The target is PTS system transporter subunit IIB from Actinomycetes, possibly a single domain of it.

Target sequence: MASKAEKIVAGLGGLDNIEEIEGCITRLRTEVNDPELVDEAALKAAGAHGVVKMGTAIQVVIGTDADPIAAEIEDMM

Starting nanobody, numbered sequentially along the chain: EVQLVESGGGLVQPGGSLRLSCAASGFTSDRYNMAWFRQAPGKEREGVSGINIRNGNTYYADSVKGRFTISSDNAKNTVYLQMNSLRPEDTAVYYCARTGGVRRRSLAADKFDYWGKGTLVTVSS

A model of the two together, with the target as the first chain:
Amino acid sequence: MASKAEKIVAGLGGLDNIEEIEGCITRLRTEVNDPELVDEAALKAAGAHGVVKMGTAIQVVIGTDADPIAAEIEDMM
Amino acid sequence: EVQLVESGGGLVQPGGSLRLSCAASGFTSDRYNMAWFRQAPGKEREGVSGINIRNGNTYYADSVKGRFTISSDNAKNTVYLQMNSLRPEDTAVYYCARTGGVRRRSLAADKFDYWGKGTLVTVSS
């Protein structure tokens, strides 16, 4: 089964769509290539409490496991 | 405070080799990319090579692929640039730089938050 980190990557449009990621307390701060590939429903199904889209800047509100998840995604990049 | 200090620059003949080092201090994580940039007189600063410190993935500008190799020694907080088959057009001040967070293959200067003072490389007969 896909991990929470893998599901979040898929919801962000796949690893190739993620240009930058940073874990910040309760959220993932990301920069993506194509914001139209970001699937907010998939992110919420993966456990995100909220998604904030500001152009190519996407914040995923995850909760207190944001930092470990960011670390897992950073390892894929 | 974050500091990046380049060393290893110098004068070398065309076809020669040189190894640059970038010693990093004041960092509290391994969640970033390091990169080398260079700037020749009268030209814009350009990206040369980068590395994801956390996983070791490397990437290169087309102009240096096959000739330059970036590597890191995370135990020493040091990044290296091995430059082989040097050409006169490689003459520049070389800077090491660091992003704030992990980025995928970025060599865009405006994405780097921390910069060294540079080390001069001259390739000339």

Every structure and outcome here is a computed prediction, not a laboratory measurement.

## Step 1

With G101F + R103I + R104K in the binder's CDR3, predicted binding improved, and this became the working design. G101 had only grazed the target, whereas F101 lay against target E22. I103 gave up the arginine's salt bridge to target E20 but still rested on that residue. K104 kept the backbone pairing with target E19, moved its salt bridge from target D16 to E19, and hydrogen-bonded to the D16 backbone. Binder R54 also gained a salt bridge to target E74. No swap could be credited alone.

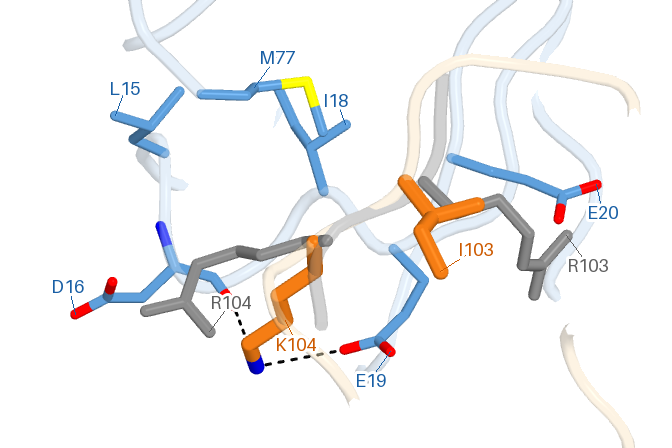
R104K and R103I near target D16, E19 and E20, with old side chains gray, new ones orange and target residues blue. Dashes in these pictures mark polar contacts in a single prediction; the discussion ignores those that don't recur across predictions.

## Step 2

R31Y + I103R + K104R greatly weakened the modelled interaction, leaving no reliable pose, and was discarded. R31, in the binder's CDR1, had formed salt bridges with target D67 and E74, which neutral tyrosine cannot do. Since the other swaps restored starting residues, that loss was the likeliest cause.

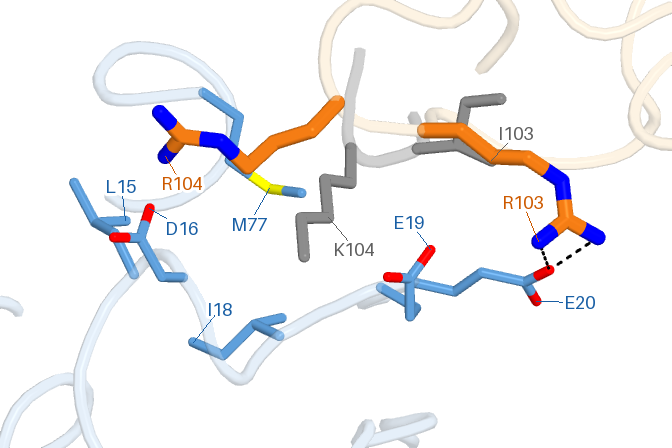
K104R and I103R near target D16, E19 and E20.

## Step 3

Predicted affinity was far lower with R31H + V102I + I103R, and the binder could not be placed with confidence. Histidine is shorter than arginine and mostly uncharged. Binder V102 had paired its backbone with target I21 and nestled against E74 and M77, where isoleucine may have been too bulky. The working design stood.

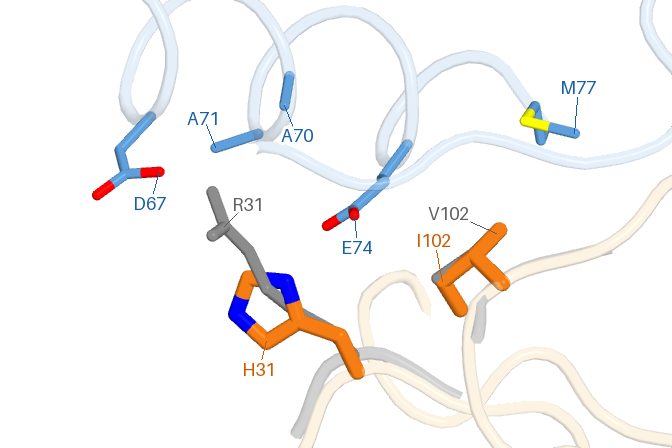
V102I and R31H near target D67, E74 and M77.

## Step 4

K111Y, in CDR3, was predicted to be strongly deleterious and was dropped. The binder's lysine had only brushed target E19, so its contacts did not explain why the pose became uncertain. Its charge may have mattered near this acidic surface.

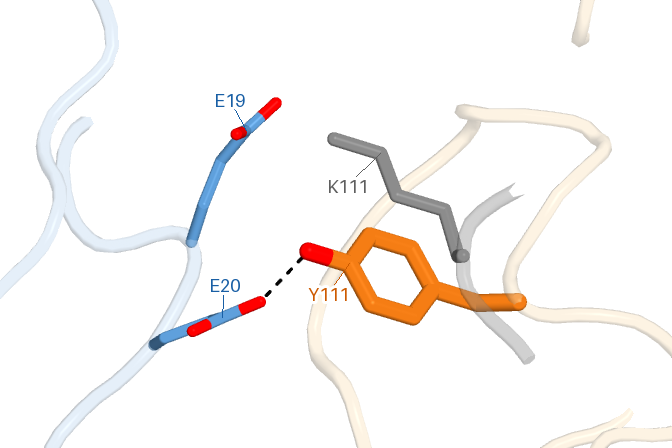
K111Y near target E19 and E20.

## Step 5

N57H + A109T left predicted binding essentially unchanged. In the binder's CDR2, N57 had skimmed target M77, and H57 lightly touched D75, M76 and M77. Binder position 109 made no lasting contact in either form. Elsewhere, binder R105 gained a hydrogen bond to the target M77 backbone and K111 a salt bridge to target E19, without net benefit. Neither swap was kept.

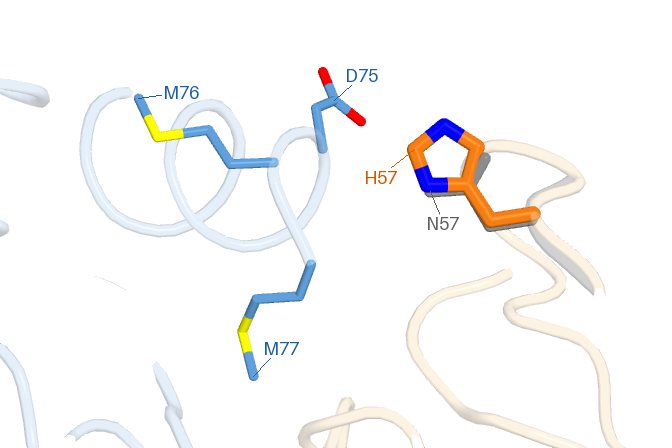
N57H near target D75, M76 and M77.

## Step 6

Under R31I alone, the modelled interface deteriorated sharply and no dependable pose remained. Besides its salt bridges, the arginine had hydrogen-bonded to the target D67 backbone and leaned on A71 and E74. Isoleucine offers only nonpolar contact, which suggested that this helical patch needed arginine's charge and reach. R31 stayed.

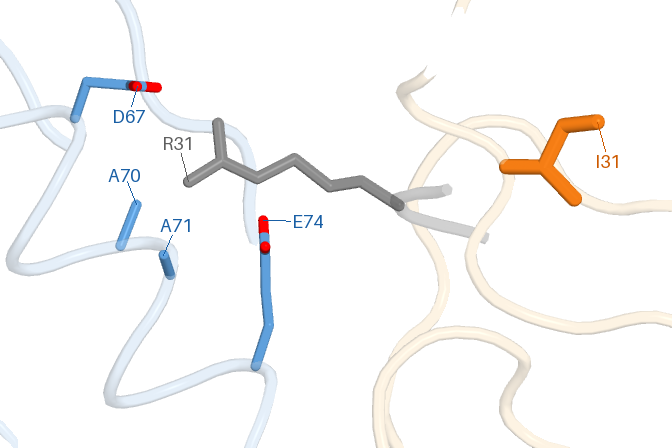
R31I near target D67, A71 and E74, with the variant laid onto the earlier design's pose.

## Step 7

R54K + D113P raised predicted affinity, and both entered the working design. In CDR2, K54 kept the arginine's salt bridge to target D75 and its contact with A71 and E74, lost the salt bridge to E74, and added a hydrogen bond to the A71 backbone. Binder position 113 had no steady target contact before or after. Proline might have stiffened CDR3 while removing an unhelpful negative charge, but the swaps' contributions could not be separated.

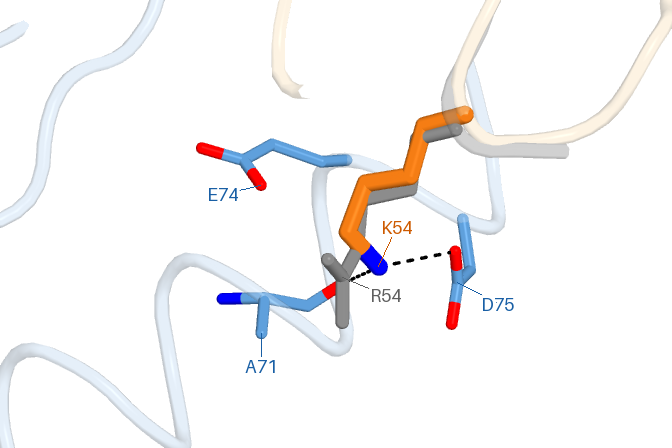
R54K near target A71, E74 and D75.

## Step 8

The modelled interaction became much weaker with F101R + I103R + A109V, and the variant, lacking a credible pose, was set aside. Binder F101 and I103 had both been resting on target E20, while A109 made no stable contact. Arginine seems a natural partner for glutamate, but here it may have been a poor substitute for nonpolar packing.

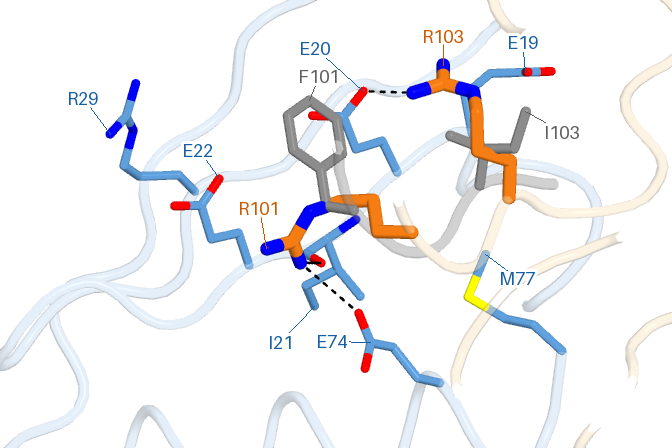
I103R and F101R near target E20, I21 and E22.

## Step 9

F101N + I103M + K104I greatly reduced predicted binding and was rejected, its placement unresolved. Asparagine removed the ring that had covered target E20, methionine put a more flexible chain in place of I103, and isoleucine could not reproduce K104's salt bridge to target E19. Any of these might have been responsible.

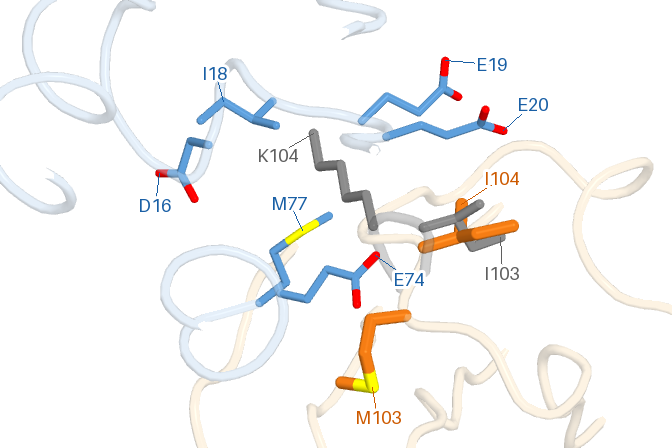
K104I and I103M near target D16, E19 and E20.

## Step 10

R31K + F101V was predicted to be highly deleterious, gave no trustworthy pose and was not adopted. Lysine kept the charge but lacked the broad guanidinium group with which R31 had engaged target D67 and E74. Valine offered target E20 less surface than phenylalanine. The pairing left open whether lysine alone would have served.

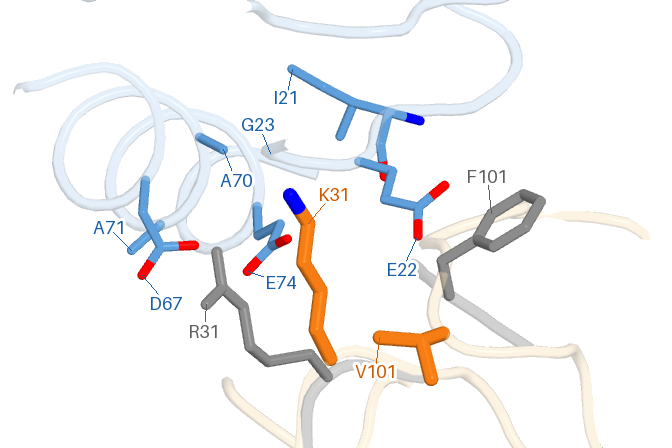
R31K and F101V near target E22, D67 and E74, with the variant superposed on the earlier design's pose.

## Step 11

F101G by itself made predicted affinity far lower, with no settled binding position, so F101 was retained. Reverting to glycine removed the ring lying against target E20 and probably loosened the loop. The starting design had found a pose with glycine here, so reliance on the ring apparently depended on the other swaps.

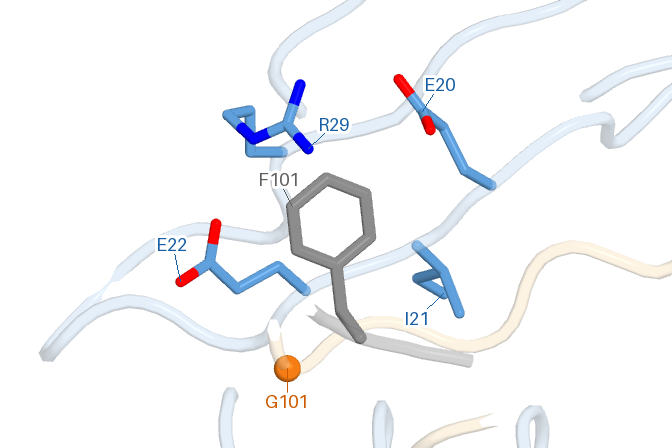
F101G near target E20, I21 and E22, with the variant overlaid on the earlier design's pose.

## Step 12

With R31S + N52D + N55S, the modelled interface deteriorated severely and the docking became unreliable. Beyond the loss of R31's salt bridges, the swaps replaced CDR2 asparagines that had hydrogen-bonded to the target backbone, N52 at E74 and N55 at D75. Aspartate's side chain cannot normally donate such a bond, and serine may have been too short. None was carried forward.

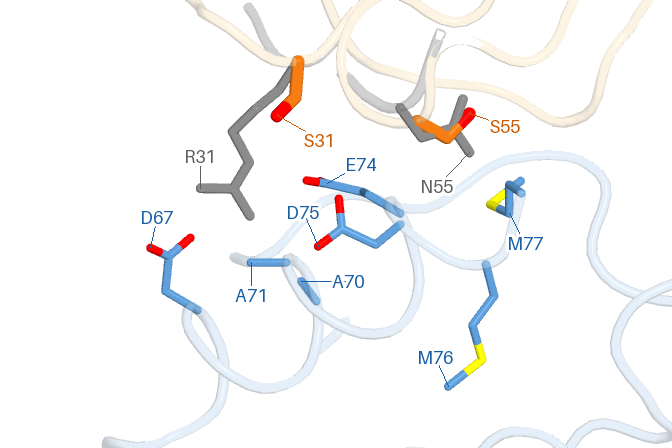
R31S and N55S near target D67, E74 and D75, with the variant placed on the earlier design's pose.

## Step 13

G100K strengthened the modelled interaction and joined the working design. Neither glycine nor lysine at this CDR3 position touched the target consistently, so contacts did not account for the gain. Long-range attraction to the acidic surface or a less flexible loop could have contributed.

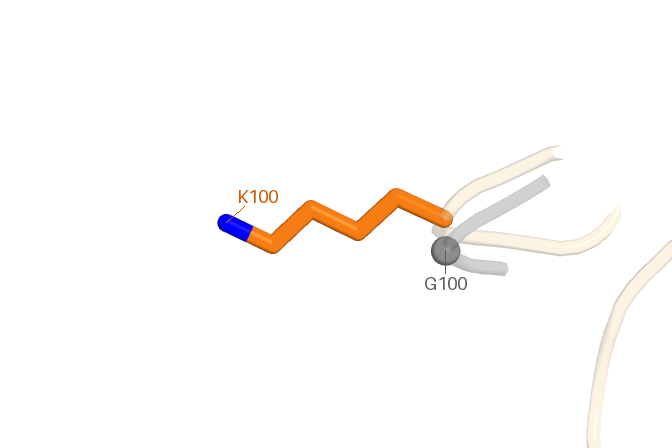
G100K, with no target residue close enough to be drawn.

## Step 14

Predicted binding fell steeply with I103L + K111T, which yielded no convincing pose and was abandoned. Leucine is as nonpolar as the isoleucine that sat on target E20, but branches differently. Threonine removed the positive charge that had lightly touched target E19. Either could have mattered.

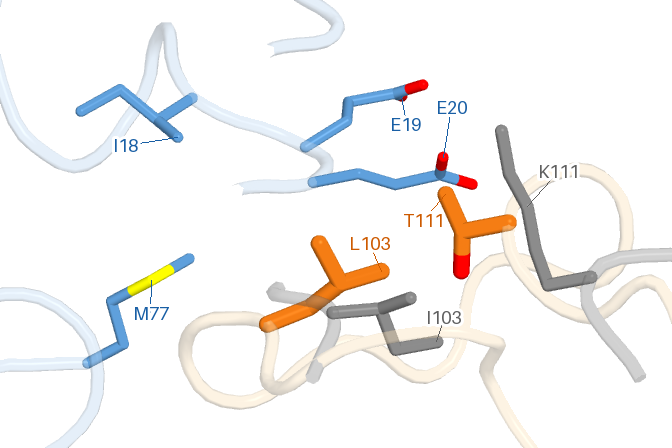
I103L and K111T near target E19 and E20.

## Step 15

R31S + I103F made the modelled interaction far weaker, and the working design was kept. The variant's orientation was uncertain. Serine could not replace R31's salt bridges to target D67 and E74, and phenylalanine added bulk where I103 had met target E20.

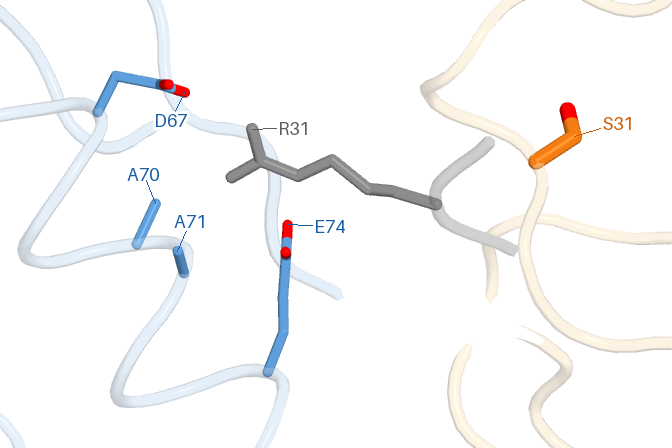
R31S near target D67 and E74, with the variant laid onto the earlier design's pose.

## Step 16

I103Y was predicted to be severely deleterious and was discarded, with no pose that could be trusted. Isoleucine had fitted against target E20, and a rigid ring may not have been accommodated there. Size alone was an unlikely explanation, since the starting design had placed a long but flexible arginine at this position.

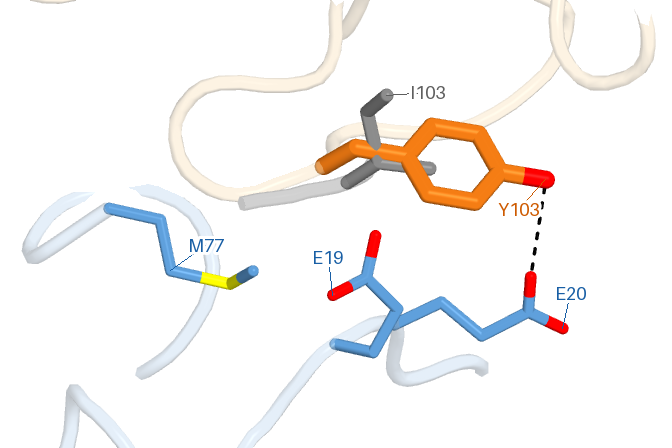
I103Y near target E19, E20 and M77.

## The final design

The best design came from step 13 and carried R54K + G100K + G101F + R103I + R104K + D113P. Its predicted binding was much improved over the start, although the modelled interface was only moderately confident.

Final sequence: EVQLVESGGGLVQPGGSLRLSCAASGFTSDRYNMAWFRQAPGKEREGVSGINIKNGNTYYADSVKGRFTISSDNAKNTVYLQMNSLRPEDTAVYYCARTKFVIKRSLAADKFPYWGKGTLVTVSS

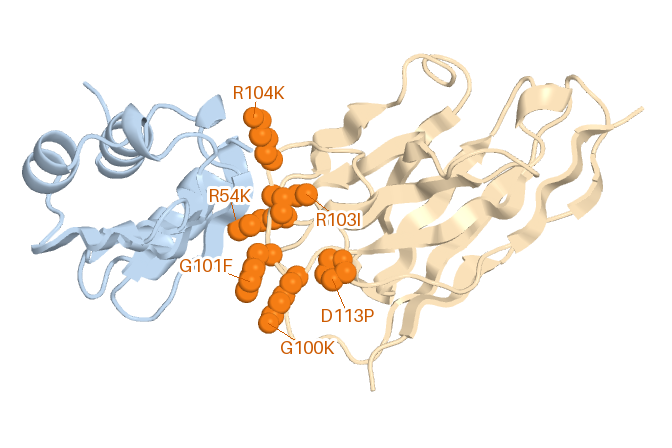
The final complex, with the target pale blue, the binder pale orange and side chains that differ from the start as orange spheres.

## What this target wants

The predictions favored positive charges and hydrogen-bond donors against the target's acidic helix. Binder R31 bridged target D67 and E74, and every variant replacing it fared much worse. Binder K54 paired with target D75, while N52 and N55 bonded to the target backbone at E74 and D75.

Along the target's strand, the predictions favored backbone pairing, binder V102 with target I21 and binder K104 with target E19, whose charge the lysine also met. Nonpolar side chains completed this patch: aromatic F101 on target E20 and E22, branched I103 on E20, and compact V102 on E74 and M77. Lysine at binder position 100 was favored without steady contact.

The clearest swaps to avoid, each predicted to be deleterious on its own, were isoleucine at binder position 31, glycine at 101, and tyrosine at 103 or 111.